Interviewer: The target is the ribonuclease P protein component from Actinomycetota: MLARGNRMRNSQDFRQTIRSGKRSARPTLVAHVVPGGSGYTSVGFVVSKAVGPAVVRNRVKRRLRHLMRDRIERLPPGSRLVIRALPESARHSASSLCRDLDGALAKCGVL

The starting nanobody is: EVKLVESGGGLVQPGGSLRLSCAASGGAVSDYTMGWYRQTPGKQRDLVADIKPDGSLKYGDSVKGRFTISRDNTKNTVYLQMNSLKPEDTAVYYCARQNTIDTPDYWIEIIYWGQGTQVTVSS

Predicted complex (target, then binder):
């Protein structure tokens, strides 16, 4: 019931992170990162219809969630991160996604 | 508004015990993964313990058997009982609440942090 305020704040975080964050584009994904600060840490994945049908999007989403689960705790506290899956993410292995994620985060200076 | 307020830190001798409390508002502690993290200067924050909504627990290897996480849903509070304290346990301890938003098209993970409470284990 009280989630509306949290959703609005999270949407503003998404837009601000994309607009002002450090950007790293990889073959399977684009990362936008605002490194550390006070308050909460936020990580979002966007897997749009450009990636494919719902079954494909769900698979890509699950893979990226799994990869980030072990990493989110190690981000600088207060970091804002948006990861956008590209169409190529549907055709690459989980290890390719892992490599691209790690490369993007390292390029942005957060892991 | 999500707010996490830690208390119970302090100075204690090796072998001693402390109990940390995290008073939470802006949602029931039973609905979220709640955790304790610690940070020493120059290092990343490390997981000490967490408790999931279903009650399952996770502990860091260095504290397993010595620390116990628990929650009191009526007081909306999470606790960390720390026994057999060692100098290596000296750190700032942070309470954390993990929120997840999961839809077919996107996934969002949020960690809310408290301000921290200092624990110092020194002879």
């Amino acid at each position: 019931m009280l989630a509306r305020g949290n959703r609005m704040r999270n949407s503003q975080d998404f837009r601000q992170t994309i607009r002002s964050g450090k950007r790293s584009a990889r073959p399977t994904l684009v990362a936008h990162v605002v490194p550390g600060g006070s308050g909460y840490t936020s990580v979002g994945f966007v897997v749009s219809k450009a990636v494919g049908p719902a079954v494909v999007r769900n698979r890509v989403k699950r893979r990226l969630r799994h990869l980030m689960r072990d990493r989110i705790e190690r981000l600088p506290p207060g970091s804002r991160l948006v990861i956008r899956a590209l169409p190529e993410s549907a055709r690459h292995s989980a290890s390719s996604l892992c490599r691209d994620l790690d490369g993007a985060l390292a390029k942005c200076g957060v892991l | 508004e999500v707010k996490l307020v830690e208390s119970g830190g302090g100075l204690v001798q090796p072998g001693g015990s402390l109990r940390l409390s995290c008073a939470a508002s802006g949602g029931a502690v039973s609905d979220y993964t709640m955790g304790w993290y610690r940070q020493t200067p120059g290092k990343q924050r490390d997981l000490v313990a967490d408790i999931k909504p279903d009650g399952s627990l996770k502990y860091g290897d260095s504290v397993k058997g010595r620390f116990t996480i628990s929650r009191d849903n009526t007081k909306n509070t999470v606790y960390l009982q720390m026994n057999s304290l060692k100098p290596e346990d000296t750190a700032v301890y942070y309470c954390a609440r993990q929120n997840t938003i999961d839809t077919p098209d996107y996934w969002i993970e949020i960690i809310y942090w408290g301000q921290g409470t200092q624990v110092t284990v020194s002879s």

Designer: All structures and binding effects here are predictions from computer-built interfaces, not measurements.

Interviewer: The first trial is Q98R+I110T in the binder's CDR3, numbering each chain sequentially. Q98 has no steady contact, and I110 rests on target Y40. Does this variant bind less or more avidly than the start?

Designer: More avidly, by prediction, so it becomes the incumbent. R98 forms a salt bridge with target E73, while T110 keeps Y40 and hydrogen-bonds to target S42. Binder I101 also reaches target R7, and binder W113 gains a backbone hydrogen bond with target G39. The added polar pairings probably help, but neither swap can be credited separately.

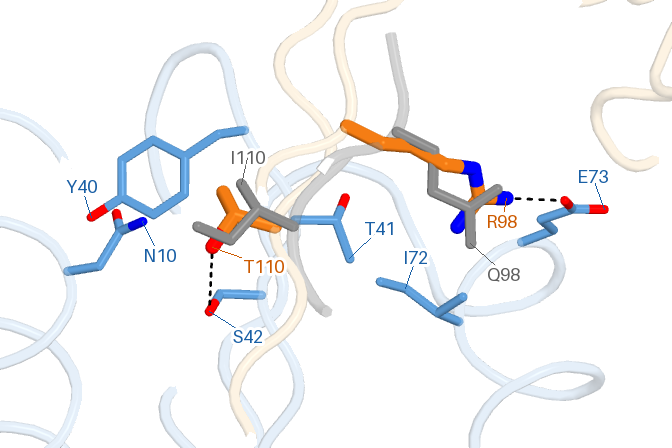
Q98R+I110T near target Y40, S42 and E73, with old side chains gray, new ones orange and target residues blue. In every panel, a dashed line is a polar contact in that particular model; the text goes by what most predictions agree on, which may be fewer bonds.

Interviewer: Binder W107 lies against target F45, R65 and M68, and binder I111 against target I72. Their backbones pair with target F45 and T41, respectively. What does W107F+I111T do to the strength of the complex?

Designer: It is predicted to weaken it greatly, so the incumbent stays. No reliable bound arrangement emerges. Both swaps remove nonpolar surface, which may be the cause, though either could dominate.

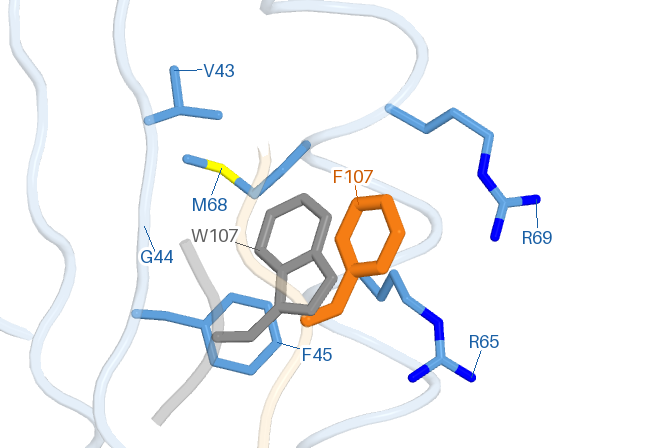
W107F laid onto the incumbent's pose, near target F45, R65 and M68.

Interviewer: R97D+I111S changes that same isoleucine and binder R97, which only grazes target N6. Tell me whether it affects binding.

Designer: It seems to: computed binding weakens sharply, and the pair is dropped. The binder cannot be placed with confidence. Serine may give up packing against target I72, or the charge reversal may disturb the base of CDR3.

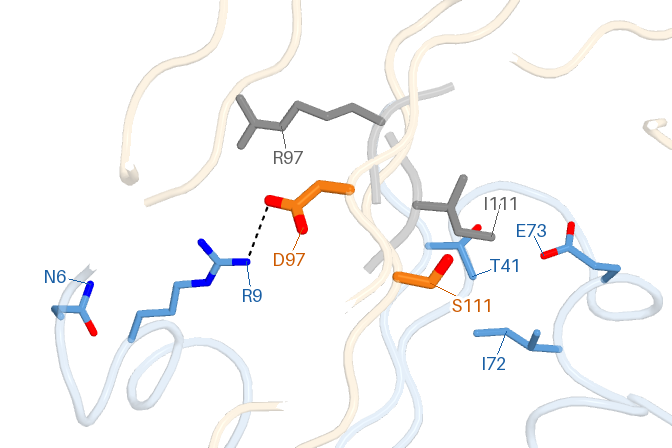
R97D+I111S with target N6, R9, T41 and I72.

Interviewer: Binder R98 pairs with target E73, while binder Y112 touches target Y40 and hydrogen-bonds to N10. Does R98M+Y112H bind less or more avidly than the incumbent?

Designer: Less avidly in the prediction, so it is set aside. H112 keeps only Y40, and M98 has no steady partner. The binder's hydrogen bonds to target S42 and G39 also disappear. The lost salt bridge is a plausible cause, since methionine has no charge to offer E73.

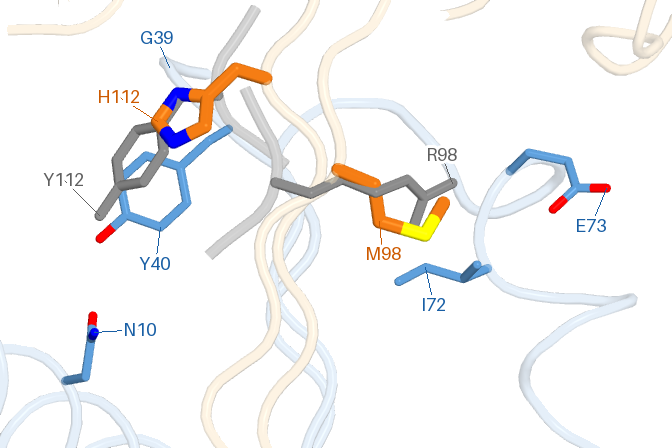
R98M+Y112H beside target N10, Y40 and E73.

Interviewer: What does Y112H alone do to the complex, given the tyrosine's contacts with target N10 and Y40?

Designer: Nothing notable is predicted, and tyrosine stays. Histidine's ring still meets Y40, and the bond to N10 appears dispensable. That points to R98M as the main liability in the previous pair.

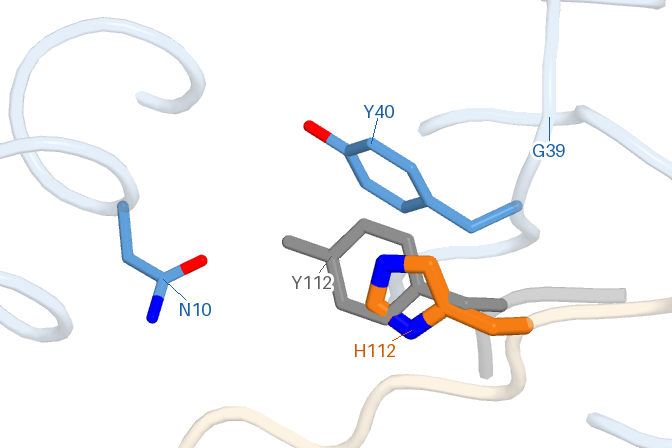
Y112H beside target N10, G39 and Y40.

Interviewer: W107M replaces the binder's tryptophan against target F45, R65 and M68. Does that affect binding?

Designer: It doesn't appear to in the model, so W107 remains. Methionine keeps the backbone bond to target F45 and contacts F45, K61 and R65, while binder E109 gains a salt bridge with R65. A long, flexible, nonpolar side chain can apparently stand in for the rings.

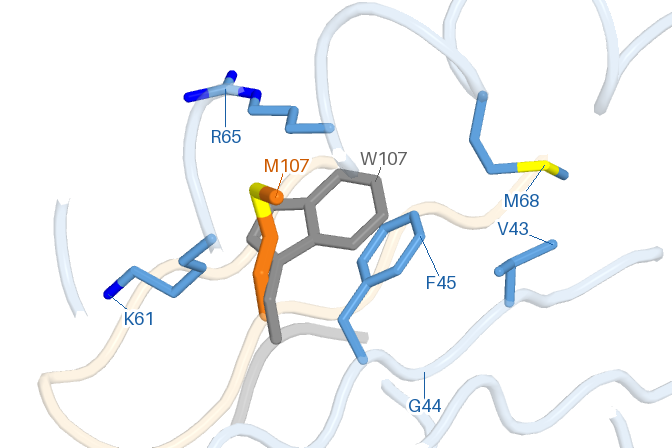
W107M among target F45, K61, R65 and M68.

Interviewer: Binder I108 sits against target N10 and F14. Does I108L bind less or more avidly than the incumbent?

Designer: Less avidly, as modelled, and it is not kept. Leucine retains both contacts and adds target V43, so the contacts don't explain the loss. Perhaps isoleucine's branch next to the backbone better suits this extended stretch of CDR3.

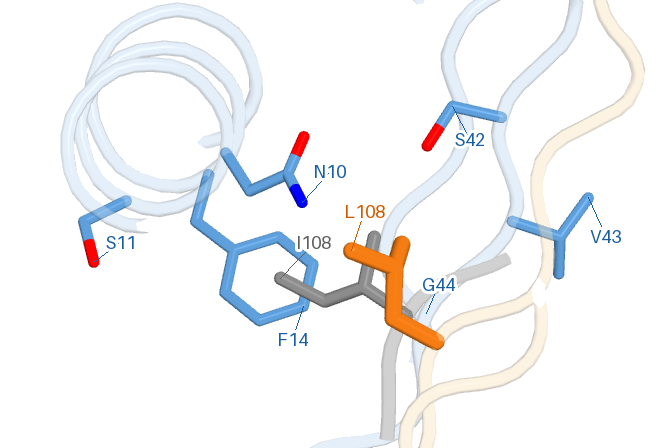
I108L near target N10, F14 and V43.

Interviewer: Binder T110 touches target Y40 and hydrogen-bonds to S42, while binder I111 engages target T41 and I72. What does T110L+I111H do to the complex's strength?

Designer: It is expected to weaken it, so the incumbent holds. L110 touches Y40 and S42 but lacks the hydroxyl for that hydrogen bond. H111 keeps both of isoleucine's contacts, and binder I101 reaches target L2. However, the salt bridge to target E73 and the backbone bond to target G39 vanish. These polar losses may explain the decline, though the swaps cannot be separated.

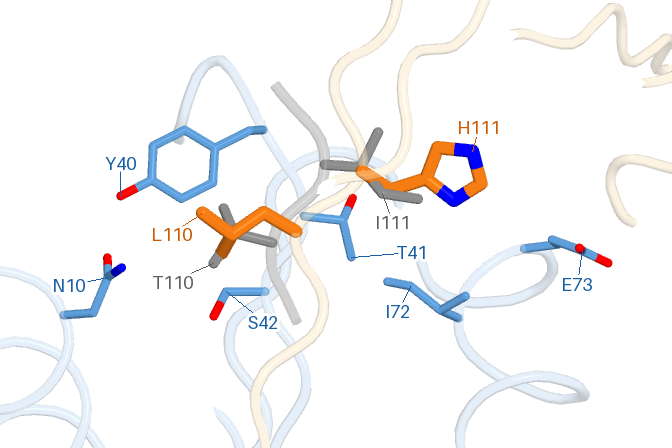
T110L+I111H with target Y40, T41, S42 and I72.

Interviewer: Binder I101 touches target R7 and N10, and binder W107 covers target F45, R65 and M68. Tell me whether I101Y+W107I affects binding.

Designer: It seems to: predicted binding weakens greatly, and neither swap is kept. There is no dependable pose to inspect. Isoleucine may lack the reach of tryptophan or methionine at 107, or tyrosine may crowd the site around 101.

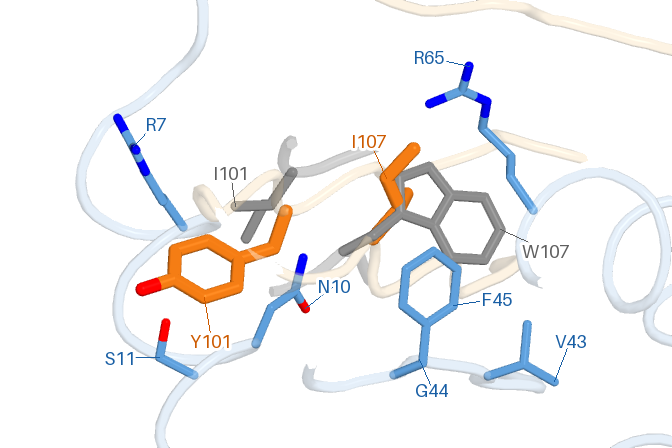
I101Y+W107I laid onto the incumbent's pose, near target R7, N10, F45 and R65.

Interviewer: W107N changes only that tryptophan, on the same target patch. Does it bind less or more avidly?

Designer: Far less avidly, by prediction, so tryptophan stays. The variant finds no convincing placement. Since methionine is tolerated, asparagine is probably too short and polar to cover target F45, M68 and the hydrocarbon stem of R65.

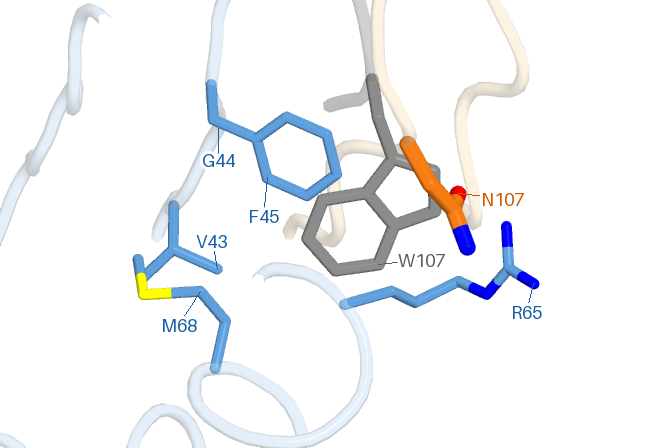
W107N laid onto the incumbent's pose, near target F45, R65 and M68.

Interviewer: I108V shortens the binder side chain touching target N10 and F14. What does it do to the strength of the complex?

Designer: It strengthens it in the prediction, and this variant becomes the incumbent. V108 keeps F14 but leaves N10, and binder I101 lets go of target R7, so the contacts offer no obvious explanation. Valine shares isoleucine's strand-favoring branch, which leucine lacks, and its smaller size may fit more easily.

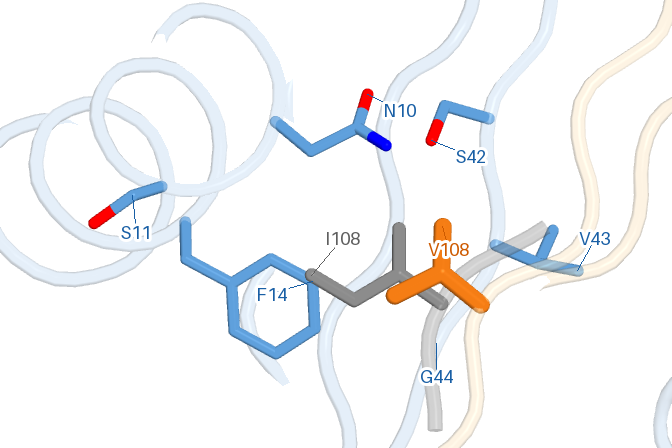
I108V near target N10, F14 and G44.

Interviewer: Binder N99 has no steady target partner, and binder V108 rests on target F14. Does N99F+V108H affect binding?

Designer: It seems to: modelled binding is much weaker, and the incumbent stands. No trustworthy pose emerges. A bulky, polar histidine would go against the apparent preference for a compact residue at 108, but N99F may contribute too.

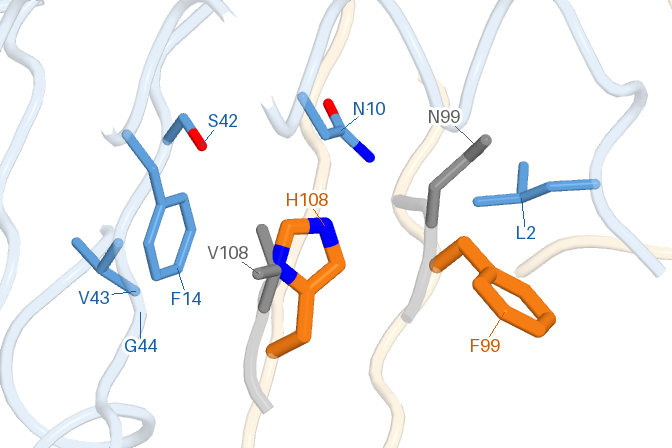
N99F+V108H laid onto the incumbent's pose, near target L2, N10 and F14.

Interviewer: Binder E109 has a backbone bond with target V43, a salt bridge with R69 and a contact with I72. Does E109F bind less or more avidly?

Designer: About equally avidly, as computed, so glutamate stays. Phenylalanine keeps the backbone bond and I72 but cannot form the salt bridge. Binder W107 gains target K61 while losing V43 and R69. Either the charge matters little here or nonpolar packing makes up for it.

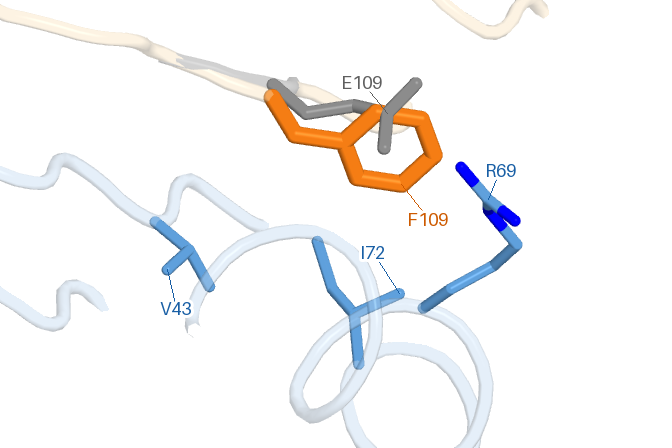
E109F beside target V43, R69 and I72.

Interviewer: Binder T103 hydrogen-bonds through its backbone to target K61. What does T103G do to the complex?

Designer: It is predicted to strengthen it, and G103 joins the incumbent. The K61 bond persists, while binder T110 loses its bond to target S42, so the contacts don't account for the gain. Glycine may let the loop turn with less strain or crowding.

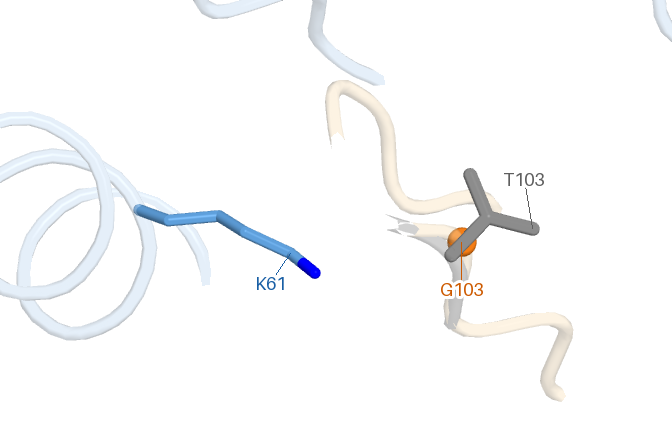
T103G beside target K61.

Interviewer: In this incumbent, binder I101 leans on target N6. Tell me whether I101T affects binding.

Designer: It doesn't appear to in the prediction, and isoleucine is retained. Threonine makes no lasting target contact, which suggests that touching N6 contributes little.

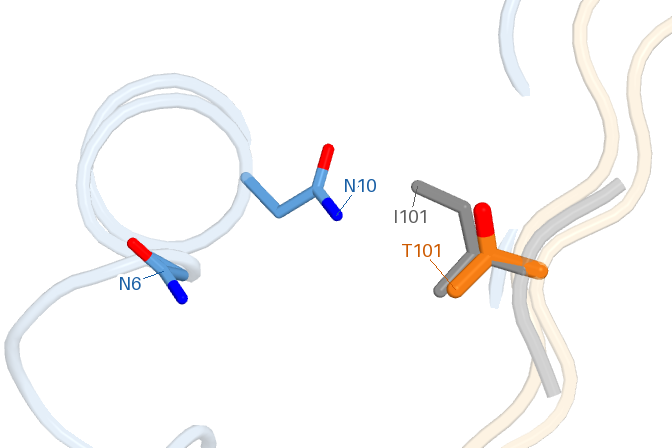
I101T near target N6 and N10.

Interviewer: Binder G103 holds target K61 through its backbone. Does G103W bind less or more avidly than the incumbent?

Designer: Much less avidly, as modelled, so glycine stays. The K61 bond survives, although binder W107 loses contact with target R69. Glycine ranks above threonine and tryptophan far below glycine, which suggests that bulk here hinders the loop's fit.

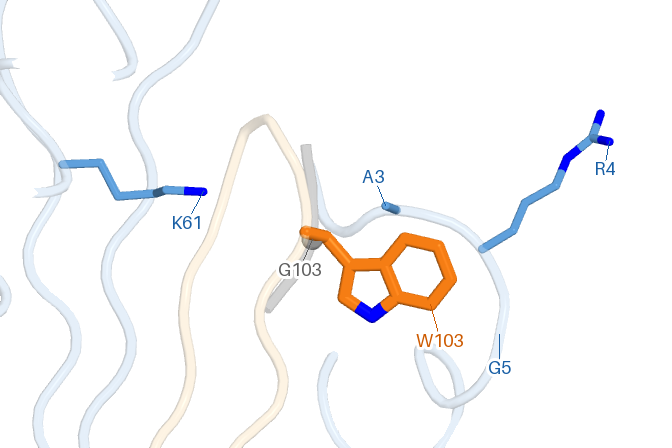
G103W with target A3, R4, G5 and K61.

Interviewer: Binder D105 pairs its backbone with target V47 and forms a salt bridge with R57. What does D105N do to the strength of the complex?

Designer: Nothing notable, by prediction, so aspartate remains. Asparagine keeps the backbone pairing and hydrogen-bonds to R57, while binder T110 regains its bond to target S42. A neutral polar partner seems sufficient for this arginine.

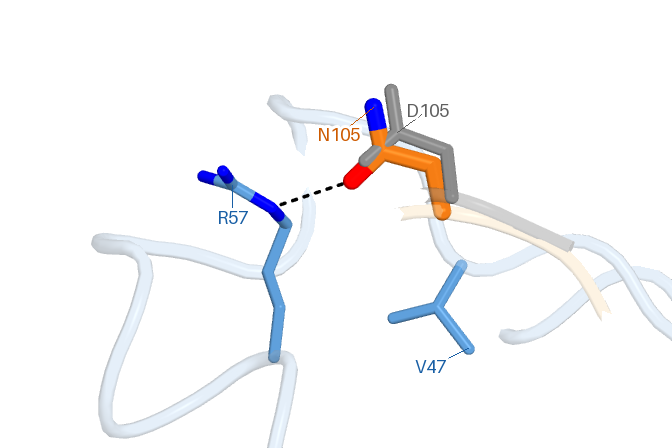
D105N beside target V47 and R57.

Interviewer: Which design ranks best overall?

Designer: The one carrying Q98R+T103G+I108V+I110T. It is predicted to bind far better than the start, with moderate confidence in its interface.

Its sequence is: EVKLVESGGGLVQPGGSLRLSCAASGGAVSDYTMGWYRQTPGKQRDLVADIKPDGSLKYGDSVKGRFTISRDNTKNTVYLQMNSLKPEDTAVYYCARRNTIDGPDYWVETIYWGQGTQVTVSS

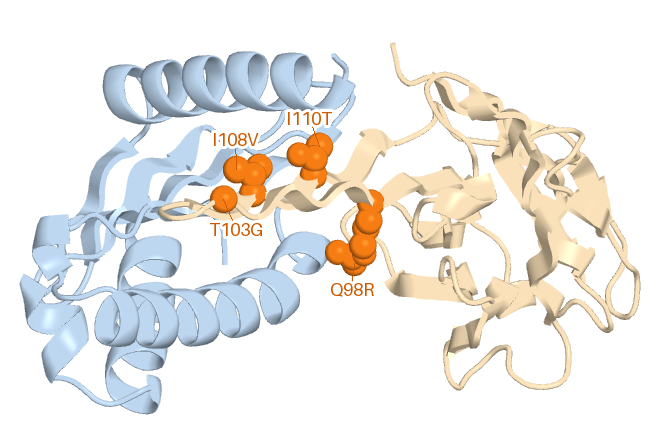
The whole final complex, with the target pale blue, the binder pale orange and side chains that differ from the start as orange spheres.

Interviewer: What does this target want from a binder?

Designer: The predictions favor a CDR3 lying along the target's strand, with the backbones of binder positions 105, 107, 109, 111 and 113 bonding to target V47, F45, V43, T41 and G39, respectively. They favor a long nonpolar side chain at 107, either tryptophan or methionine, along with compact valine at 108 and glycine at 103. Isoleucine is the safest choice at 111, though its replacements all come paired with other swaps.

Around that core, binder R98 pairs with target E73, and binder T110 and Y112 rest on target Y40. Binder D102 bridges to target K61 and R65, and framework Y37, Q44 and R45 meet target E73, R74 and P77, but no trial tests those binder residues. Positions 101, 105, 109 and 112 each tolerate a swap.

The predictions argue against a short polar residue at 107, leucine at 108, bulk at 103 and, probably, losing the positive charge at 98.